# Design review: a minibinder against a Vibrio DUF1840 protein

The binder covered a largely hydrophobic surface of a DUF1840 domain-containing protein from Vibrio, formed by the N-terminal strands, the C-terminus and a nearby helix. All structures and binding effects described here were predicted, not measured.

Target sequence: MLVIFSCKNHASVIMFGDIAQEMIRMMGHSGTVPSAILSPNIPEALEKLKSALENEKIQYLNNIETHEEDEGSEQPVSIFIRAYPLLELLNSAAEGECDVMWDTL

Starting binder, 94 residues: SKKVEKLLKEAKKYIKEMKEELKKAGDDPEERHKVVIEYGAKLLEVVEELLKEKGQKKKILDIFDELANSKEGKEVLKAIAGERLYFKNLIKNN

This is the structural model for those sequences.
């Protein structure tokens, strides 16, 4: 499943649905697809996503000492990299006061 | 491995079609955007199917590298850049 994120003032971002839903939940949303975040709420959603990604990085660094990897786990560096285009879209939406929408493709 | 060969042939077909459709769109931003989204999605669907096959990360990176070899492909890569960078880091750090 693929998810597309859209706002009027930025190029759309496509990502795999499982990681997209994880990021939607990190924004403080239920993870429902399709859905949207209205422009007044975008700054809070952006900060929640940034905080959640930072917490994932901290947990990964702590786990290096314990060696807690499993096959289903996404590495924190990879999550930050995958999230970067969505962070740019959210920053643009916050600056332009645009709603952000997402849907399946 | 016939499934992998079929998927790789599909990827090459989509890249060729994407270039043709972007040439048809010319400088029209709306038409170019439609092509970018359509073929970005088609190529990620091929990548998703390749992920179900063991040991295909290198071939997935080859698809992204082929996209990166053209101006048209780079335009599509912007829409799927997070996934490209993800696989690039997985291969480089191995």
């Amino acid at each position: 499943m693929l998810v597309i994120f859209s706002c009027k003032n930025h190029a759309s971002v496509i990502m795999f649905g499982d990681i997209a839903q994880e990021m939607i939940r990190m924004m403080g949303h239920s993870g429902t697809v399709p859905s949207a975040i209205l422009s007044p709420n975008i700054p809070e959603a952006l900060e929640k996503l940034k905080s959640a990604l930072e917490n994932e990085k901290i947990q990964y660094l702590n786990n290096i000492e314990t060696h807690e990897e499993d096959e289903g786990s996404e590495q924190p560096v990879s999550i930050f990299i995958r999230a970067y285009p969505l962070l740019e879209l959210l920053n643009s939406a916050a600056e332009g006061e645009c709603d952000v929408m997402w849907d399946t493709l | 491995s016939k499934k992998v060969e079929k998927l790789l042939k599909e990827a090459k077909k989509y890249i060729k079609e994407m270039k043709e459709e972007l040439k048809k769109a010319g400088d029209d931003p709306e038409e170019r955007h439609k092509v970018v989204i359509e073929y970005g999605a088609k190529l990620l669907e091929v990548v998703e199917e390749l992920l179900k096959e063991k040991g295909q990360k290198k071939k997935i990176l080859d698809i992204f590298d082929e996209l990166a070899n053209s101006k048209e492909g780079k335009e599509v890569l912007k829409a799927i850049a997070g996934e490209r960078l993800y696989f690039k880091n997985l291969i480089k750090n191995n």

Binder helix 2 lay across target Leu2, Ile4, Ile14, Phe16 and Leu105. Helix 4 made a backbone hydrogen bond with target Ile14 and extended to target Ile81 and Arg82.

## 1. E45R and A79V

This variant was predicted to bind more tightly and became the current lead. On helix 2, Arg45 kept glutamate's packing against target Leu2 and added a hydrogen bond to the backbone of target Leu105. On helix 4, Val79 retained alanine's backbone bond, while its larger side chain reached target Ile14 and Ile14's neighbour along the strand, Ser12. Either gain could explain the result.

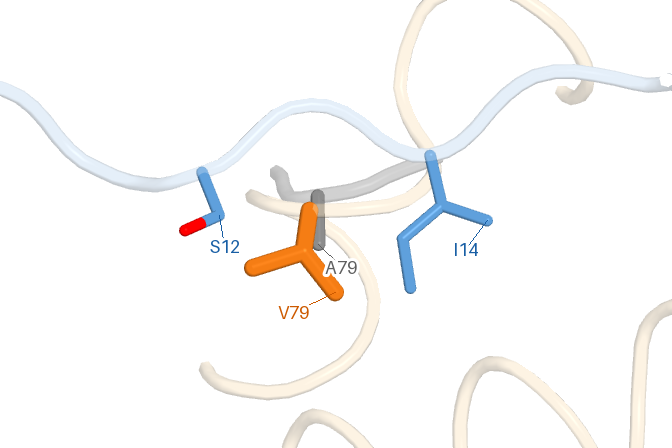
A79V beside target Ser12 and Ile14, with the old side chain gray, the new one orange and target residues blue. Each close-up shows one of several predicted models, with close polar atoms joined by dashes; only those that persist from model to model count as bonds in the text.

## 2. A41L and L85W

Predicted affinity fell sharply, and the pair was dropped. Binder Ala41 had rested on target Leu105, and binder Leu85 on target Ile81. Both replacements added bulk that may not have fitted, but the variant could not be placed reliably on the target.

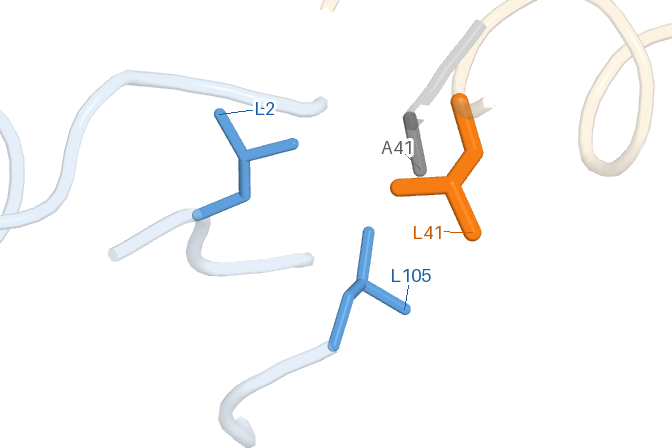
A41L with target Leu2 and Leu105.

## 3. A41V, V47R, V79I and E83P

The variant ranked far below the current lead, with no dependable binding mode. Binder Val47 and Glu83 had both contacted target Phe16. Arginine brought charge to that hydrophobic spot, while proline removed the acid paired with target Arg82 and may have distorted helix 4.

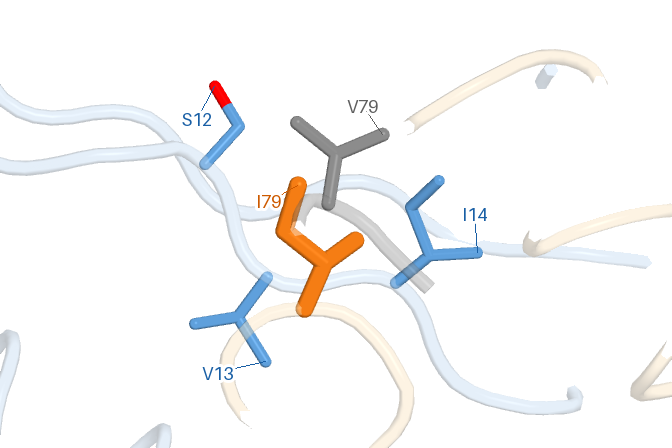
V79I with target Ser12, Val13 and Ile14.

## 4. L44F, V79L, L85F and Y86Q

Together these were expected to reduce affinity greatly and were not kept. Binder Leu44 had sat among target Leu2, Ile14 and Phe16, where a rigid ring might fit poorly. Glutamine also removed the ring that had covered target Ser78 and Arg82. The new complex was too uncertain to separate these explanations.

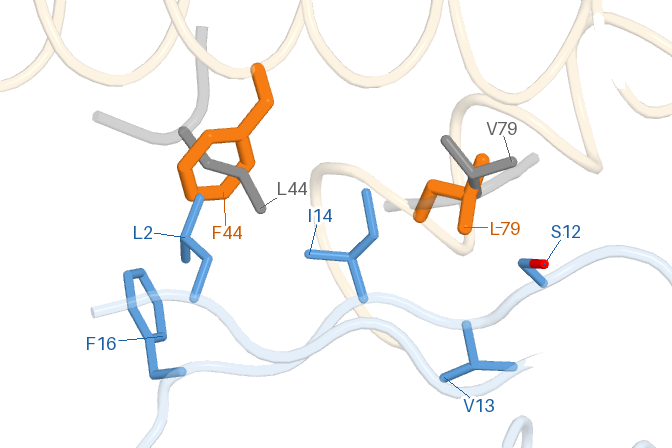
V79L and L44F with target Leu2, Ser12, Ile14 and Phe16.

## 5. R45K, E83W, F87Y and N89L

Much weaker binding was predicted, so the current lead stood. No clear docking emerged. Tryptophan could not reproduce the salt bridge from binder Glu83 to target Arg82, and the shorter lysine may have missed arginine's hydrogen bond to target Leu105.

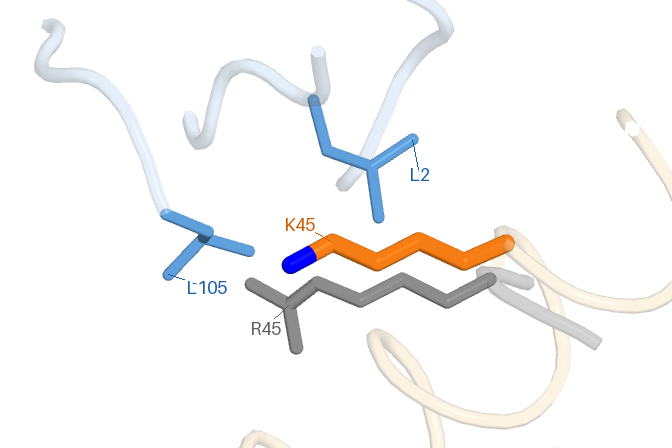
R45K with target Leu2 and Leu105.

## 6. L44F and R45L

This pair was expected to hurt badly and was discarded. Both original residues had packed against target Leu2. A leucine side chain cannot donate a hydrogen bond to target Leu105, and phenylalanine may have crowded the strands, although the variant's placement was unresolved.

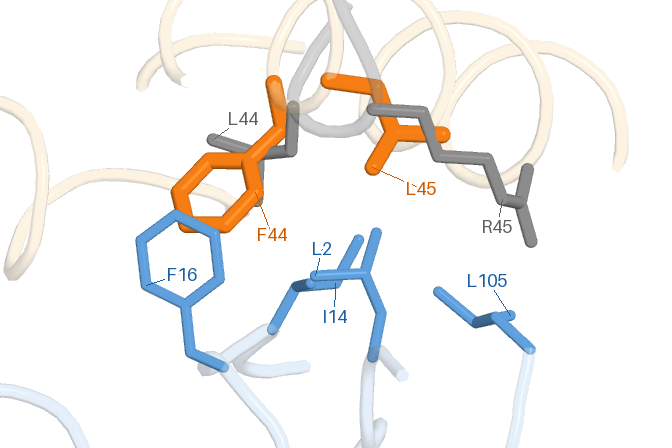
L44F and R45L with target Leu2, Ile14, Phe16 and Leu105.

## 7. A41S, L44I, E48D and Y86F

Predicted affinity dropped far below that of the current lead, leaving no trustworthy complex. Each replacement was conservative, but binder Leu44 and Glu48 had both lain against target Phe16. Altered branching and a shorter acid may have spoiled that fit.

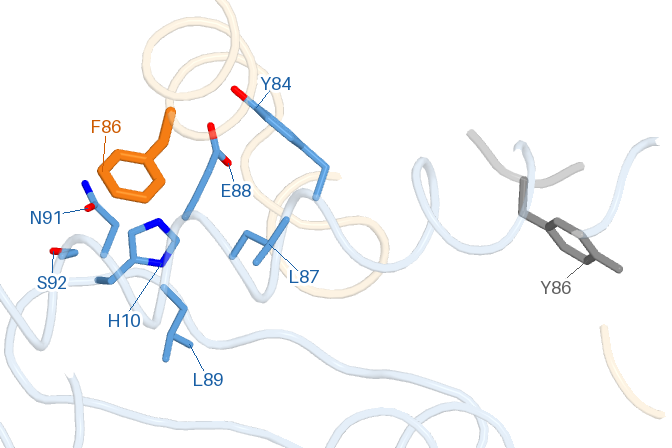
Y86F, with the variant laid onto the earlier design's pose, shown with target residues including His10, Tyr84 and Glu88.

## 8. L44F and L85W

The combination ranked far lower and was set aside. Aromatic rings replaced leucines that had met the target's strands and its Ile81, and no reliable arrangement resulted. Every variant carrying L44F had fared badly, suggesting a size limit, though that replacement was never tested alone.

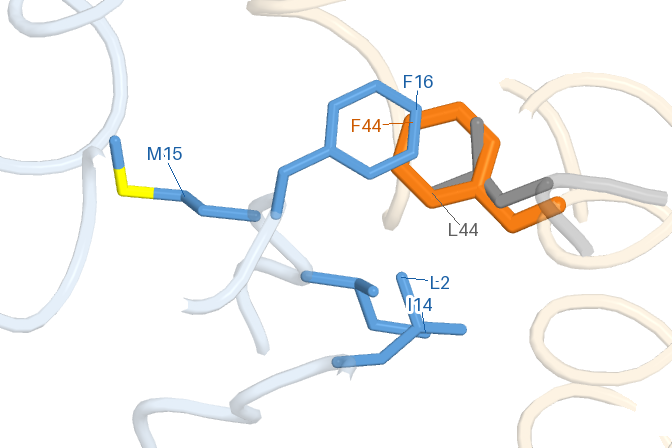
L44F with target Leu2, Ile14, Met15 and Phe16.

## 9. I37Y, E48A, V79N and Y86W

This variant was predicted to bind far more weakly than the current lead. Its contacts could not be assigned. Tyrosine may have been too large where binder Ile37 had met target Ile4, Ile14 and Leu105. Alanine offered less surface to target Phe16, and asparagine was a polar substitute beside target Ile14.

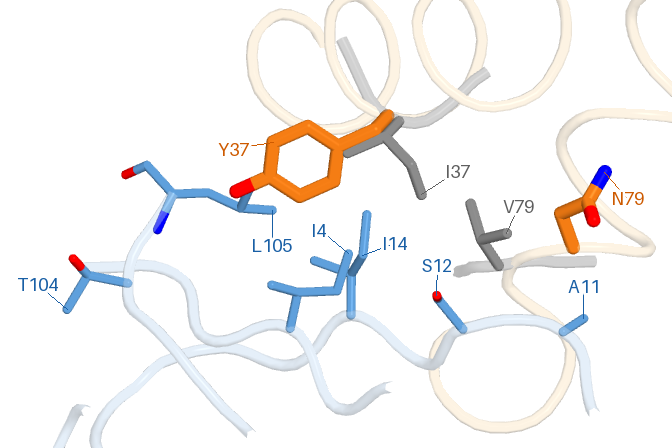
I37Y and V79N, overlaid on the earlier design's pose, with target Ile4, Ser12, Ile14 and Leu105.

## 10. I80F and E83Y

A large loss of affinity was predicted, and neither replacement was retained. Binder Ile80 had packed against target Ile14, and Glu83 against target Phe16. Added bulk and loss of the charge pairing with target Arg82 could each explain why no convincing complex formed.

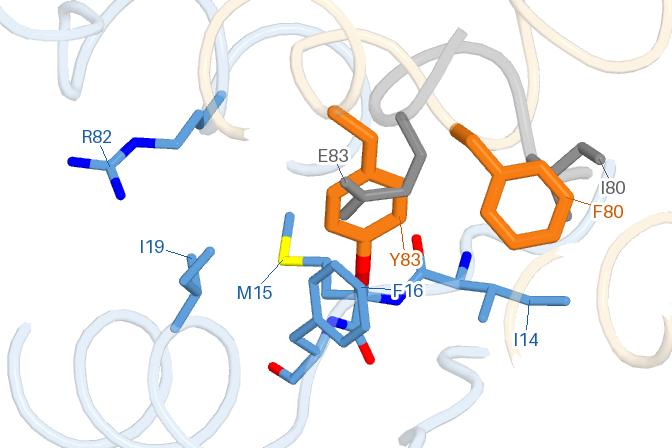
E83Y and I80F with target Ile14, Phe16 and Arg82.

## 11. V36S and L85N

Predicted affinity rose, making this the current lead. Binder position 36 had no persistent target contact before or after, and Asn85 only grazed target Ile81, where leucine had packed. Elsewhere, binder His33 gained packing against target Ala11 and Ser12 and a hydrogen bond to the latter, while binder Ile37 lost contact with target Ile14. Helix 2 may have settled differently, but neither replacement could be credited alone.

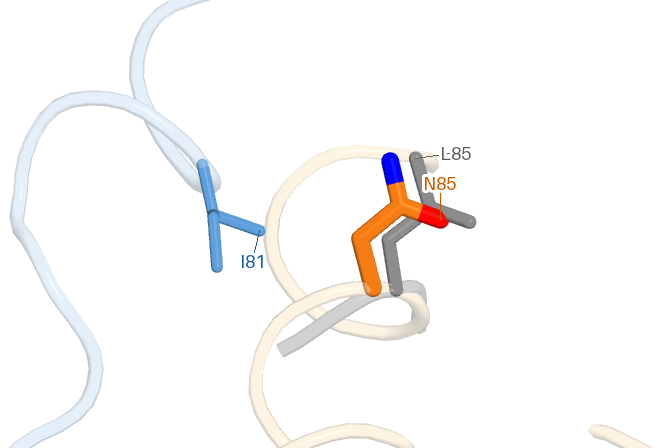
L85N with target Ile81.

## 12. E53L and N89F

The variant ranked about level with the current lead and was not adopted. Binder position 53, in a loop, had no lasting target contact in either form. On helix 4, Asn89 had brushed target Val77 and Ile81, whereas Phe89 packed against target Ser78 and Ile81. Binder Leu51 also reached target Phe16, yet these gains brought no predicted benefit.

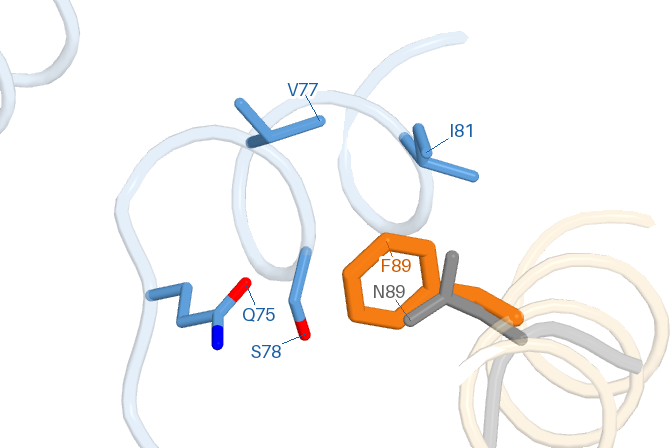
N89F with target Gln75, Val77, Ser78 and Ile81.

## 13. I37V, K54P, K57L and D65E

These replacements were expected to enhance affinity, and all were carried forward. The smaller Val37 kept contact with target Ile4 but left target Ser12, while binder Phe87 gained packing against target Phe16. The other positions, in a loop and helix 3, made no steady target contact. Proline may have stiffened the loop, but the contacts did not establish a cause.

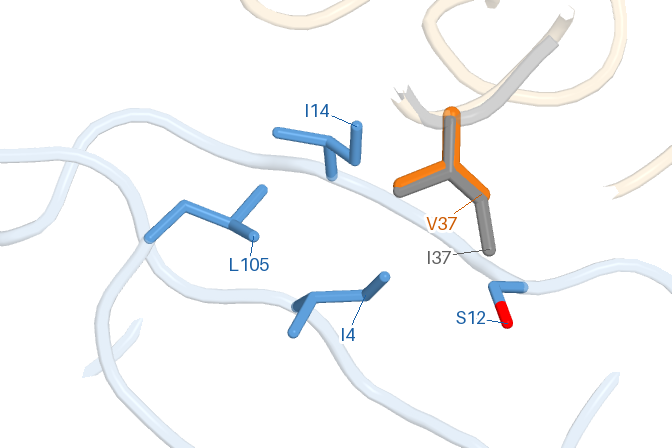
I37V with target Ile4, Ser12, Ile14 and Leu105.

## 14. K78R and N89F

Predicted affinity was essentially unchanged, so the current lead remained. Binder Arg78, like lysine, only skimmed target Ser12. Phe89 covered target Val77, Ser78 and Ile81 more fully than asparagine had, again suggesting that extra packing at this edge added little.

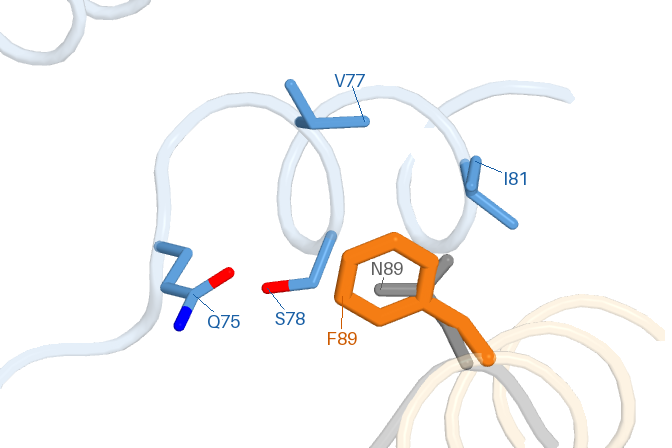
N89F beside target Gln75, Val77, Ser78 and Ile81.

## 15. Y86W and F87D

The pair was predicted to bind much more weakly and was dropped. Binder Tyr86 had leaned on target Arg82, and Phe87 on target Phe16. Exchanging an aromatic contact for a charge was plausibly costly, though the uncertain docking left tryptophan's share unknown.

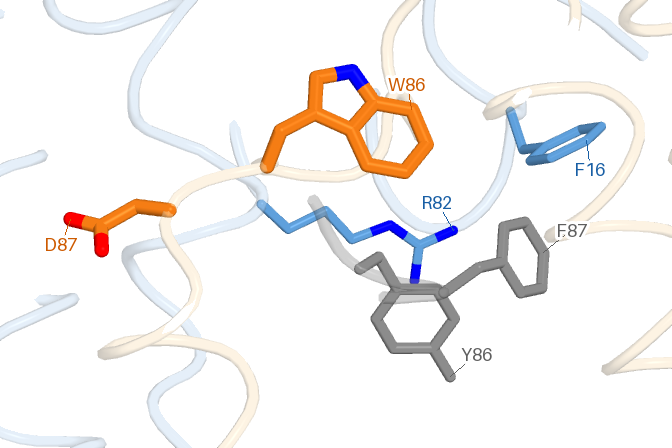
Y86W and F87D, overlaid on the earlier design's pose, with target Phe16 and Arg82.

## 16. A41G, E48D, V79W and I80V

This set ranked far below the current lead and had no well-defined placement. Binder Val79 and Ile80 had both contacted target Ile14, so resizing them may have disrupted that packing. Aspartate may have fallen short of glutamate's hydrogen bond to the target Met1 backbone, and glycine tends to destabilize helices.

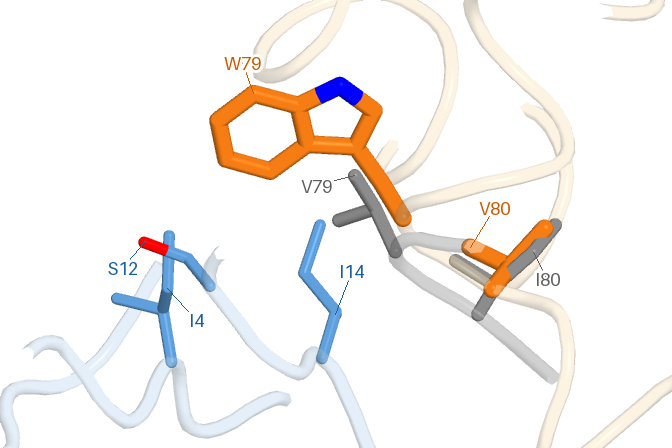
V79W and I80V with target Ile4, Ser12 and Ile14.

## 17. K78H and E83K

Predicted affinity fell steeply, and the current lead was kept. Binder Lys78 had hardly met target Ser12, whereas Glu83 had bonded to the target Phe16 backbone and paired with target Arg82. Charge reversal was therefore the likelier cause, although no credible complex was available to confirm it.

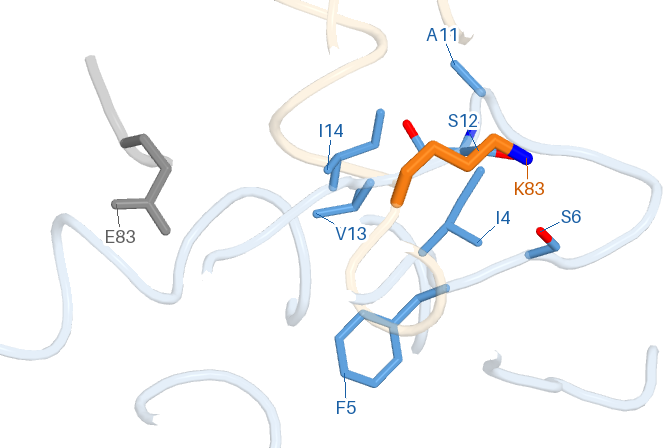
E83K, overlaid on the earlier design's pose, with target residues including Ile4, Ser12 and Ile14.

## 18. V79M and E83A

This variant was predicted to bind more weakly and was not kept. Binder Met79 preserved valine's contacts with target Ile14 and added target Ser12. Ala83 lost the salt bridge and backbone hydrogen bond and scarcely reached target Phe16. Binder Val47 also left that ring, and Glu48 lost its bond to target Met1. Removing the glutamate probably outweighed any gain from methionine.

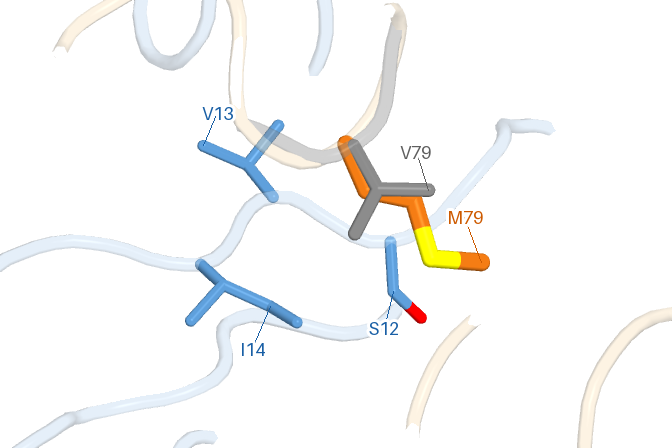
V79M with target Ser12, Val13 and Ile14.

## The final design and what the predictions favored

Variant 13 was best overall, ranking far above the start with a confidently predicted interface. It carried V36S, I37V, E45R, K54P, K57L, D65E, A79V and L85N.

Final binder: SKKVEKLLKEAKKYIKEMKEELKKAGDDPEERHKVSVEYGAKLLRVVEELLKEPGQLKKILDIFEELANSKEGKEVLKVIAGERNYFKNLIKNN

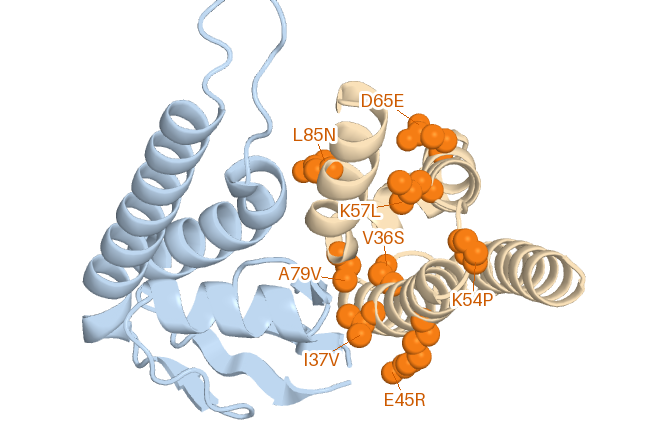
The final complex, with the target pale blue, the binder pale orange and side chains differing from the start as orange spheres.

The predictions favored moderately sized aliphatic side chains over the target's strands: binder Val37 on target Ile4, Leu44 among target Leu2, Ile14 and Phe16, and Val79 and Ile80 on target Ile14. Binder Val47 and Phe87 added cover for target Phe16, while Tyr86 lay against target Arg82.

Around this core, they favored polar groups with suitable reach: binder Glu83 for target Arg82 and the Phe16 backbone, Arg45 and Glu48 for the backbone at the target's two termini, and His33 for target Ser12. Beside target Ile81, asparagine sufficed at binder positions 85 and 89.

Since replacements always came in groups, the cautions were inferences. The predictions argued against losing the acid at binder position 83, replacing Ala41, putting aromatic bulk at 37, 44, 79, 80 or 85, and introducing charge at 47 or 87.